Reshaping a nanobody against a LysM domain protein

The starting design was a 120-residue nanobody, modelled against a helical stretch and the neighboring loops of a LysM peptidoglycan-binding domain-containing protein from Acidaminococcus. No affinities were measured: every structure and outcome here is a prediction. Numbering is sequential along each chain, with no antibody scheme.

Target: MVLDLDREPVVYHKKQVLVYSGDTLWGIASQAAGPEEDVRAVLDRITQANHLDLHQALQPGQVLVVPVRAEAGEKGQLASRP

Starting nanobody: QVQLQESGGGLVQAGGSLRLSCAASGSTISDYWMGWYRQAPGKQRELVAHSGFYGSTNYADSVKGRFTISRDNAKNTVYLQMNSLKPEDTAVYYCNAIRYGRSGDPEDYWGQGTQVTVSS

A model of the two together, with the target as the first chain:
Amino acid sequence: MVLDLDREPVVYHKKQVLVYSGDTLWGIASQAAGPEEDVRAVLDRITQANHLDLHQALQPGQVLVVPVRAEAGEKGQLASRP
Amino acid sequence: QVQLQESGGGLVQAGGSLRLSCAASGSTISDYWMGWYRQAPGKQRELVAHSGFYGSTNYADSVKGRFTISRDNAKNTVYLQMNSLKPEDTAVYYCNAIRYGRSGDPEDYWGQGTQVTVSS
Repeated sequence: MVLDLDREPVVYHKKQVLVYSGDTLWGIASQAAGPEEDVRAVLDRITQANHLDLHQALQPGQVLVVPVRAEAGEKGQLASRP
Repeated sequence: QVQLQESGGGLVQAGGSLRLSCAASGSTISDYWMGWYRQAPGKQRELVAHSGFYGSTNYADSVKGRFTISRDNAKNTVYLQMNSLKPEDTAVYYCNAIRYGRSGDPEDYWGQGTQVTVSS
């Protein structure tokens, strides 16, 4: 019978990203997206974590909380604390 | 291209409820960040509620607990349930849809708006 092979849940590591002149939410989300991760999922996480409207202009010097996806098996990263 | 048509506005007494609908055509709403905005006379347009690409929701502080955004993908329609309405909620309400093309350029679409008037 199948052994319990449950995968660990996806864990997000919150990083802080400084906004520079010319940055867009799409650009920041694109750089933060993992391999094969949909950029739109990253956008949802950013807008929710920072209480942003997609129409809001980003200000240079603003710091955004960017929840980034930890790979399965990245327990060591969580244990070491960013 | 998506076209958005709002409906369900009208005159209602304070404490009442309305449900706004935003019927979308030309594209499926599942591809879009969807929002409701409002603009009162002499004020800037403000976000009321949004439903993100993956189902996150957020609300302006002034409407939290009273308004609920939802989607019905089968009807390609977004709703705003407005309860416990106050005169301060009087405004034209607009439906908004945003998606990103392959290059990351935003495509931003708006409905014509529907008037909500809350009498005391």

In CDR2, F53 and Y54 lay against the target's R40 and made backbone hydrogen bonds to its D44. Y54 also touched the target's A41 and hydrogen-bonded to its D38, while the backbone of T57 reached its Q48. W33 in CDR1 rested on the target's L54, and Y100 in CDR3 on its W26 and L43. Framework residues Y37, L47 and W110, with D108 of CDR3, gathered around the target's D53 and H55. Each candidate was built on the best design so far, called the reference.

The first candidate, W33->L + F53->V + Y54->M, was predicted to bind much more weakly than the reference. No reliable pose emerged. Aromatic rings facing the target's L54 and R40 had disappeared together, along with the hydroxyl available to its D38, so the blame could not be divided.

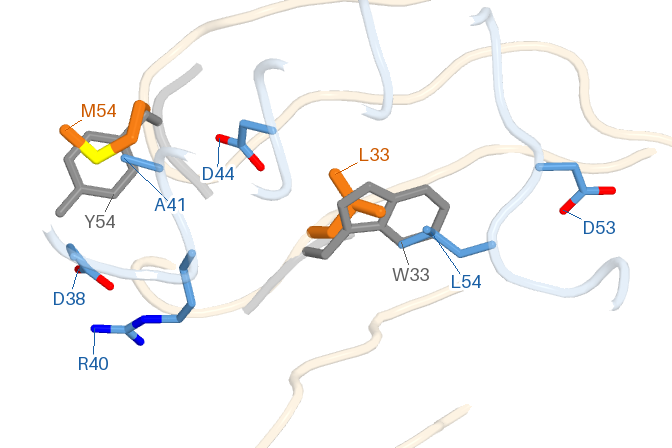
Y54->M and W33->L near the target's D38, R40 and L54, with old side chains gray, new ones orange and target residues blue. These views use one predicted model apiece and draw its polar contacts as dashes; the text goes by what most predictions agree on, which may be fewer bonds.

With W33->Y + F53->I, the nanobody was expected to hold the target less firmly. Y33 kept the target's L54, added its L43 and D44, and hydrogen-bonded to its R40 backbone. But I53 no longer lay against R40, and the binder's T57 lost its bond to the target's Q48. New contacts did not guarantee a better design.

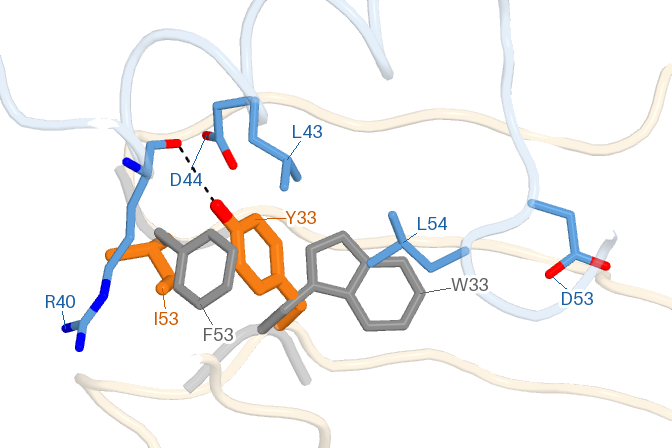
W33->Y and F53->I with the target's R40, L43, D44 and L54.

The computed affinity of I98->V + Y100->R came out far behind the reference. In CDR3, V98 sat closer against the target's L54 than I98 had, but R100 kept only the target's W26 and lost its L43. A charged side chain may suit that greasy patch less well than a ring.

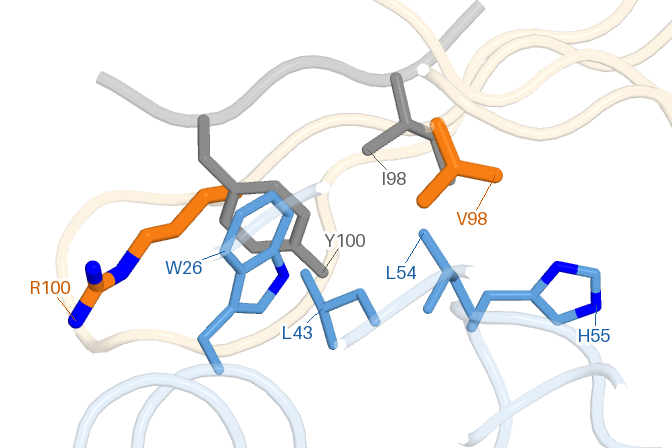
Y100->R and I98->V with the target's W26, L43, L54 and H55.

T28->S + R99->A + P106->S left the predicted interaction neither stronger nor weaker. None of these CDR1 and CDR3 positions touched the target consistently before or after, which probably explains the tolerance. The substitutions were not kept.

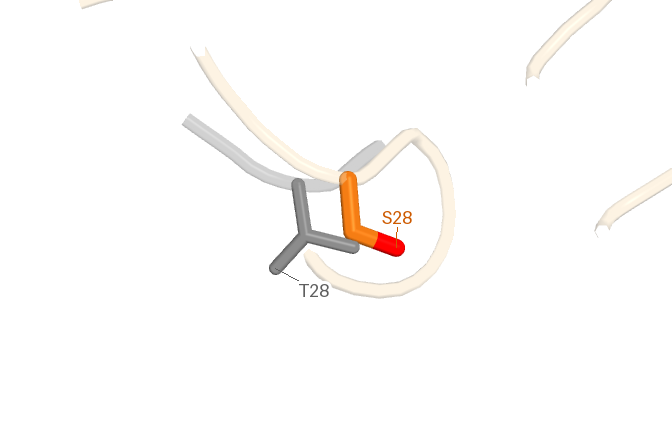
T28->S, with no target residue near enough to draw.

Introducing H50->L + Y100->L weakened predicted binding. Position 50 in CDR2 only grazed the target either way. L100 traded the target's W26 and L43 for its L25, and the binder's Y54 came away from the target's R40. Hydrophobicity alone seemed a poor replacement for tyrosine's broad face.

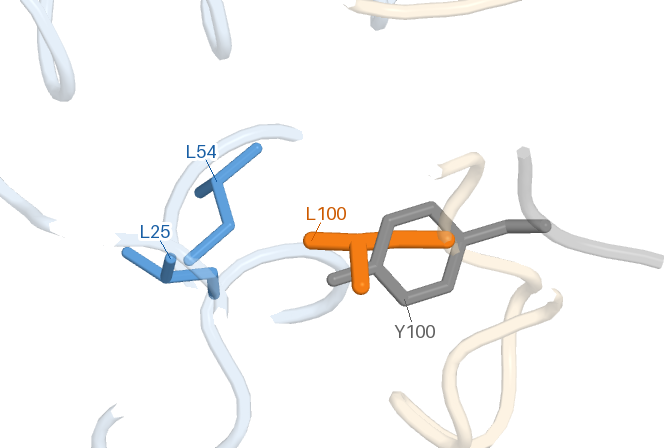
Y100->L with the target's L25 and L54, the old binder laid onto the new pose.

The I98->Y + G104->K candidate was modelled as a weaker binder than the reference. Both CDR3 positions went from glancing contact to real packing, Y98 on the target's L54 and H55 and K104 on its W26. These contacts did not explain the decline.

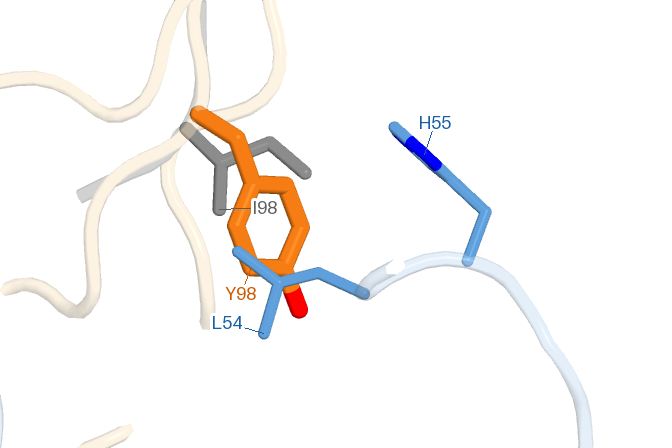
I98->Y beside the target's L54 and H55.

With S30->Y + G52->M, the nanobody was predicted to hold on about as firmly as before. Position 30 in CDR1 stayed clear of the target. In CDR2, M52 settled against the target's D44 and Q48, where glycine had only brushed D44, but the binder's T57 lost its bond to Q48. Gains and losses may have cancelled, and the starting design remained the reference.

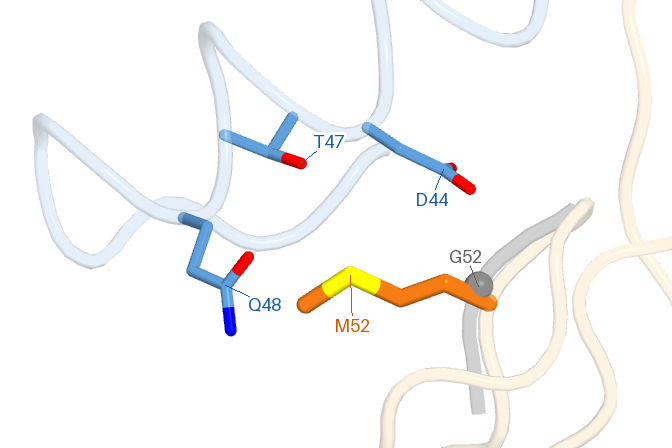
G52->M with the target's D44, T47 and Q48.

For Y100->G + S103->R, computed affinity fell far behind. Glycine left the target's L43 and scarcely reached its W26, while R103 in CDR3 lost serine's light touch on W26. The binder's F53 picked up W26, apparently without making up for the missing ring.

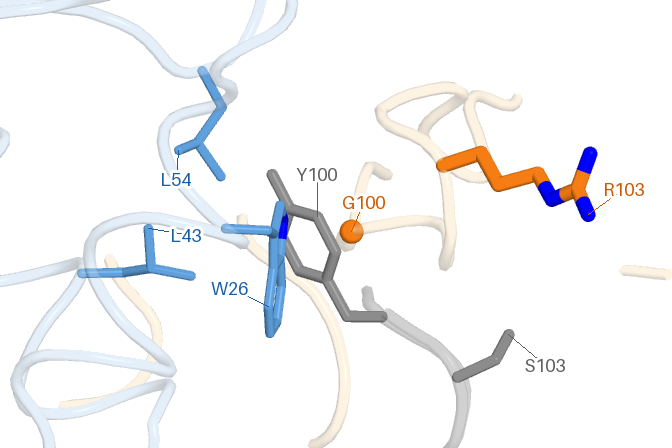
Y100->G and S103->R with the target's W26, L43 and L54.

F53->K + T57->I made the predicted interaction stronger, and this candidate became the reference. K53 gave up phenylalanine's contacts and put a positive charge near the target's R40, which hardly explains a gain. I57 kept the backbone bond to the target's Q48. Elsewhere, the binder's H50 closed onto the target's T47 and L54, and W33 onto its D44, so the benefit may have come from a resettled interface.

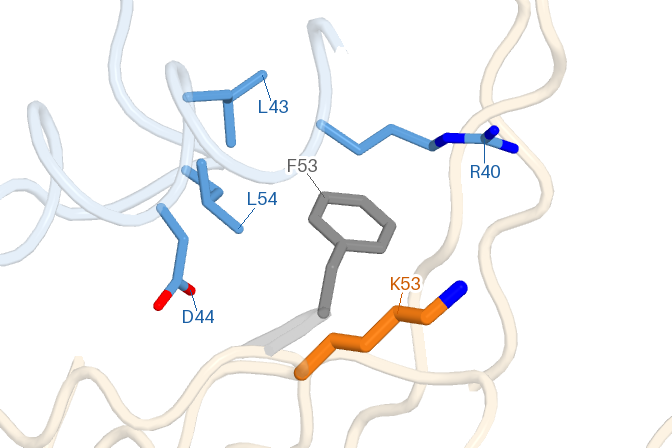
F53->K with the target's R40, L43, D44 and L54.

Introducing I57->T + D105->G sharply weakened predicted binding. T57 still bonded to the target's Q48, and position 105 in CDR3 had no lasting contact in either form. However, the binder's H50 left the target's T47, and its G55 lost a backbone bond to the target's D44. A hydrophobic residue at 57 may help seat CDR2, though the new glycine could also have loosened CDR3.

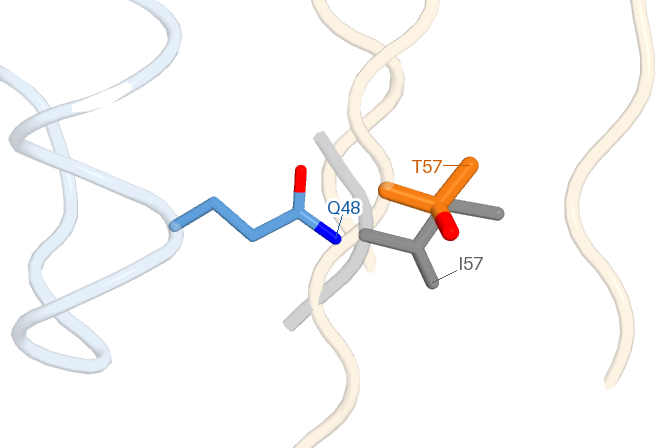
I57->T beside the target's Q48.

The I98->T + D108->L candidate was expected to bind much more weakly. T98 packed on the target's L54 and H55 and hydrogen-bonded to H55, while L108 could only lean on the histidine that aspartate had bonded to. The binder's Y37 and H50 also lost packing. The new hydrogen bond did not appear to replace the original arrangement.

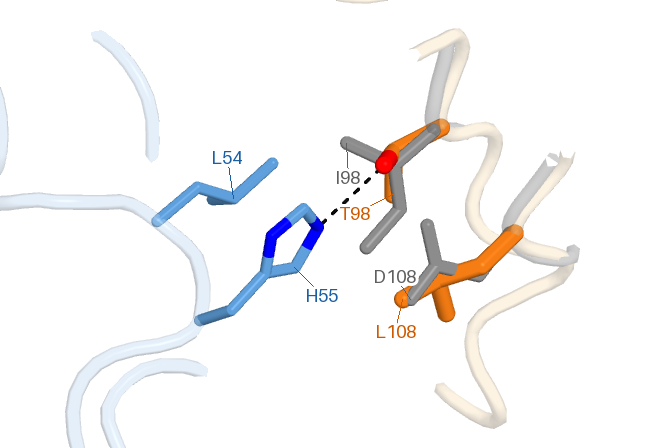
I98->T and D108->L with the target's L54 and H55.

With I57->L + R102->Q + S103->G, the nanobody was predicted to grip more firmly, and all three substitutions were carried forward. L57 and G103 preserved backbone bonds to the target's Q48 and W26, respectively. Q102 removed a CDR3 positive charge that had grazed the target's R40. The binder's G101 gained a backbone bond to that arginine, and its K53 no longer sat close to it. Reduced repulsion was a plausible reason, though no substitution was tested alone.

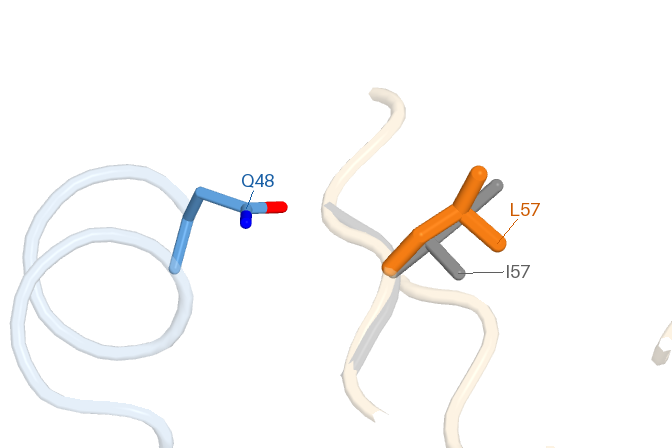
I57->L beside the target's Q48.

The modelled affinity of S56->G + G103->A came out far below the new reference. In CDR2, S56 had bonded to the target's D44 through both backbone and side chain and packed on its Q48; glycine merely brushed them. A103 lost the backbone bond to the target's W26. Small changes had removed polar anchors from both loops.

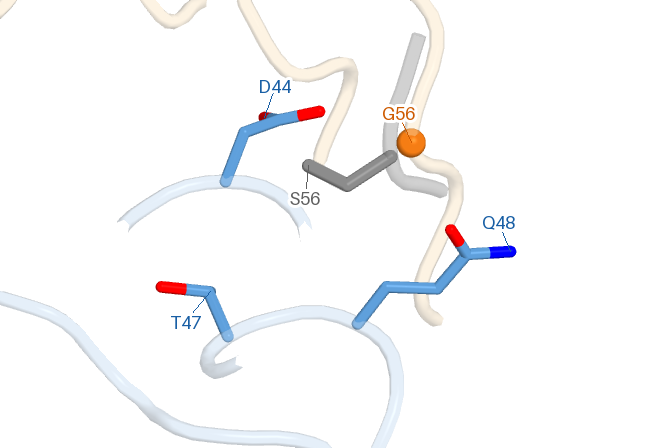
S56->G with the target's D44, T47 and Q48.

L57->I + G104->L made the predicted interaction much weaker. I57 retained the bond to the target's Q48 and L104 gained packing on its W26, but the binder's H50 lost the target's T47 and L54. Isoleucine had served in an earlier reference, so bulk at 104 was a reasonable, unproven suspect.

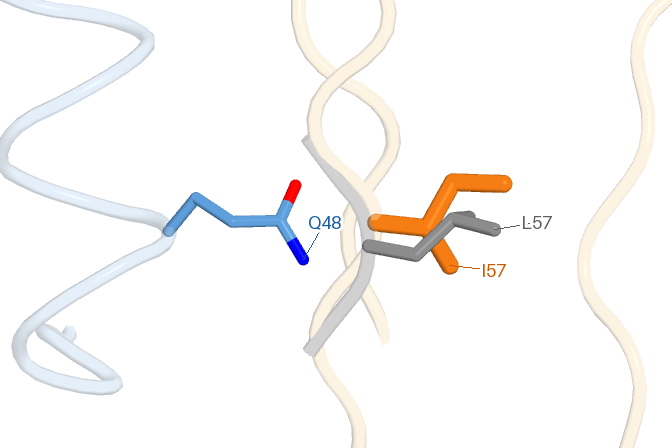
L57->I beside the target's Q48.

Introducing Y54->P + Y100->R + G104->S greatly weakened predicted binding, and the complex could not be placed with confidence. The tyrosines that had covered the target's R40, A41, W26 and L43 were both gone, and proline may also have distorted CDR2.

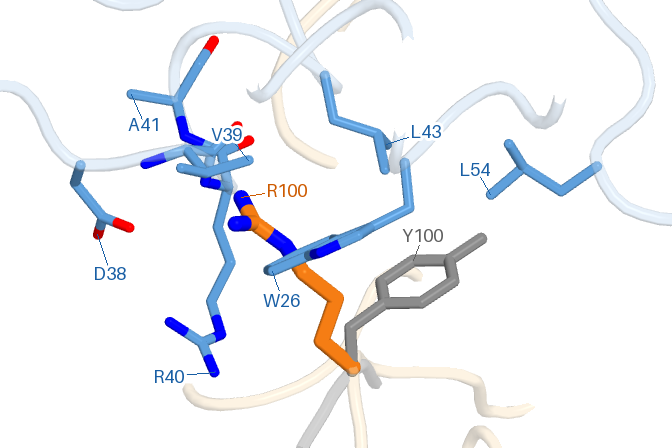
Y100->R with the target's W26, R40 and L43, the variant laid onto the earlier design's pose.

The G55->Y + L57->A candidate was computed to bind far more weakly. Both CDR2 positions lost their backbone bonds, to the target's D44 and Q48 respectively, and neighboring S56 lost its backbone bond to D44. Glycine may allow a turn that tyrosine cannot easily adopt, and alanine may be too small to support the loop.

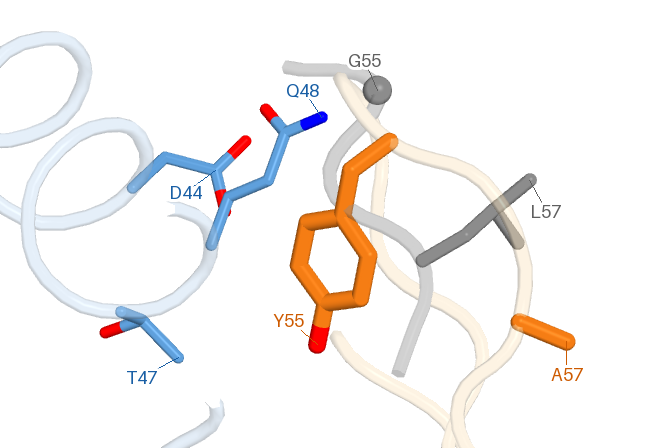
G55->Y and L57->A with the target's D44, T47 and Q48.

With Y54->R + G103->Y + D108->S, the predicted hold was much looser, with no dependable pose. The replaced residues had hydrogen-bonded to the target's D38, W26 and H55, respectively, so widely separated parts of the interface were disturbed at once.

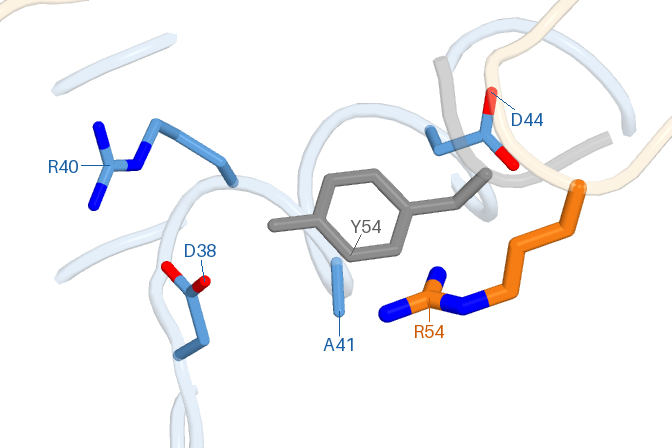
Y54->R with the target's D38, R40, A41 and D44.

The expected affinity of N58->H + N96->L + G104->Y trailed the reference by a wide margin, again without a trustworthy pose. N58 in CDR2 had hydrogen-bonded to the target's H51 and the backbone of its T47, a geometry histidine may not reproduce. N96 and G104 in CDR3 had only skimmed the target's H55 and W26, but could also have contributed.

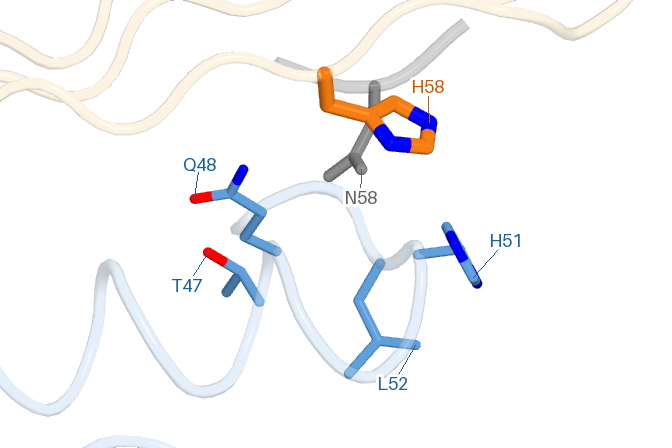
N58->H with the target's T47, Q48 and H51.

Y54->R + G101->P made the predicted interaction far weaker and yielded no convincing pose. Arginine replaced a ring lying on the target's R40 with a like charge. Proline, which lacks a backbone NH and restricts loop shape, may have disrupted the bond G101 had made to that same residue.

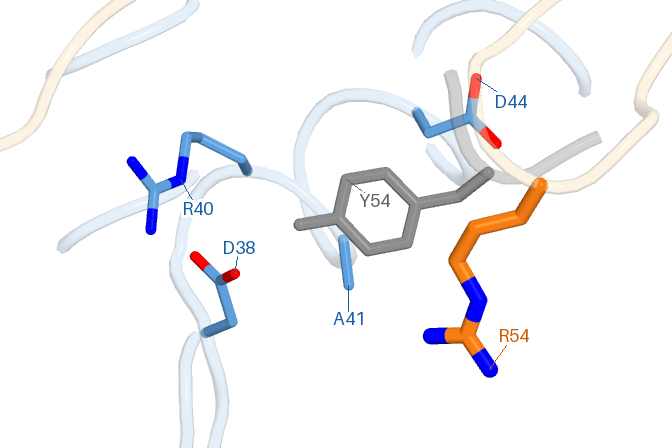
Y54->R with the target's D38, R40, A41 and D44.

The best design overall carried F53->K + T57->L + R102->Q + S103->G. It was predicted to bind better than the start, with a confidently modelled interface.

Final nanobody: QVQLQESGGGLVQAGGSLRLSCAASGSTISDYWMGWYRQAPGKQRELVAHSGKYGSLNYADSVKGRFTISRDNAKNTVYLQMNSLKPEDTAVYYCNAIRYGQGGDPEDYWGQGTQVTVSS

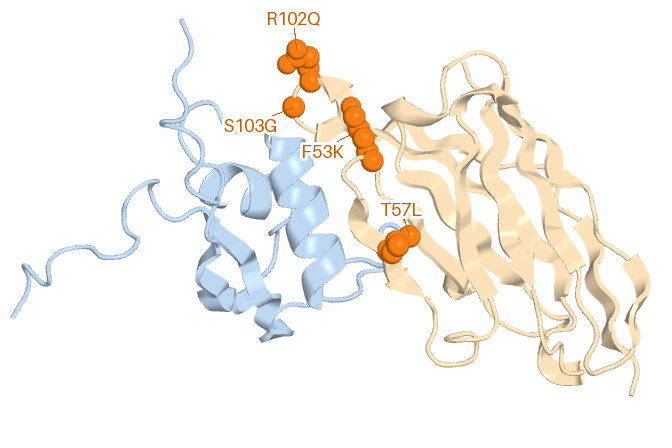
The final complex, target pale blue and nanobody pale orange, with side chains that differ from the start as orange spheres.

For this target, the predictions favor aromatic side chains at binder positions 33, 54 and 100. W33 covered the target's R40, L43, D44 and L54; Y54 lay on its R40 and A41 while bonding to its D38; and Y100 rested on its W26 and L43. They also favor a CDR2 that hydrogen-bonds along the target's helix and the adjoining loop: glycine at 55 and serine at 56 for D44, a hydrophobic residue such as leucine at 57 with its backbone on Q48, and asparagine at 58 for T47 and H51. The binder's H50 packed on the target's T47 and L54 in both improved designs. Around the target's D53 and H55, the models favor keeping the binder's Y37, L47, D108 and W110.

In CDR3, they favor glycines at 101, 103 and 104 and a neutral residue at 102, letting the backbone approach the target's R40 and W26. They argue against enlarging 104, replacing I98, or trading either key tyrosine for arginine, even when new contacts appear. Because substitutions always came in groups, each of these preferences remains an inference.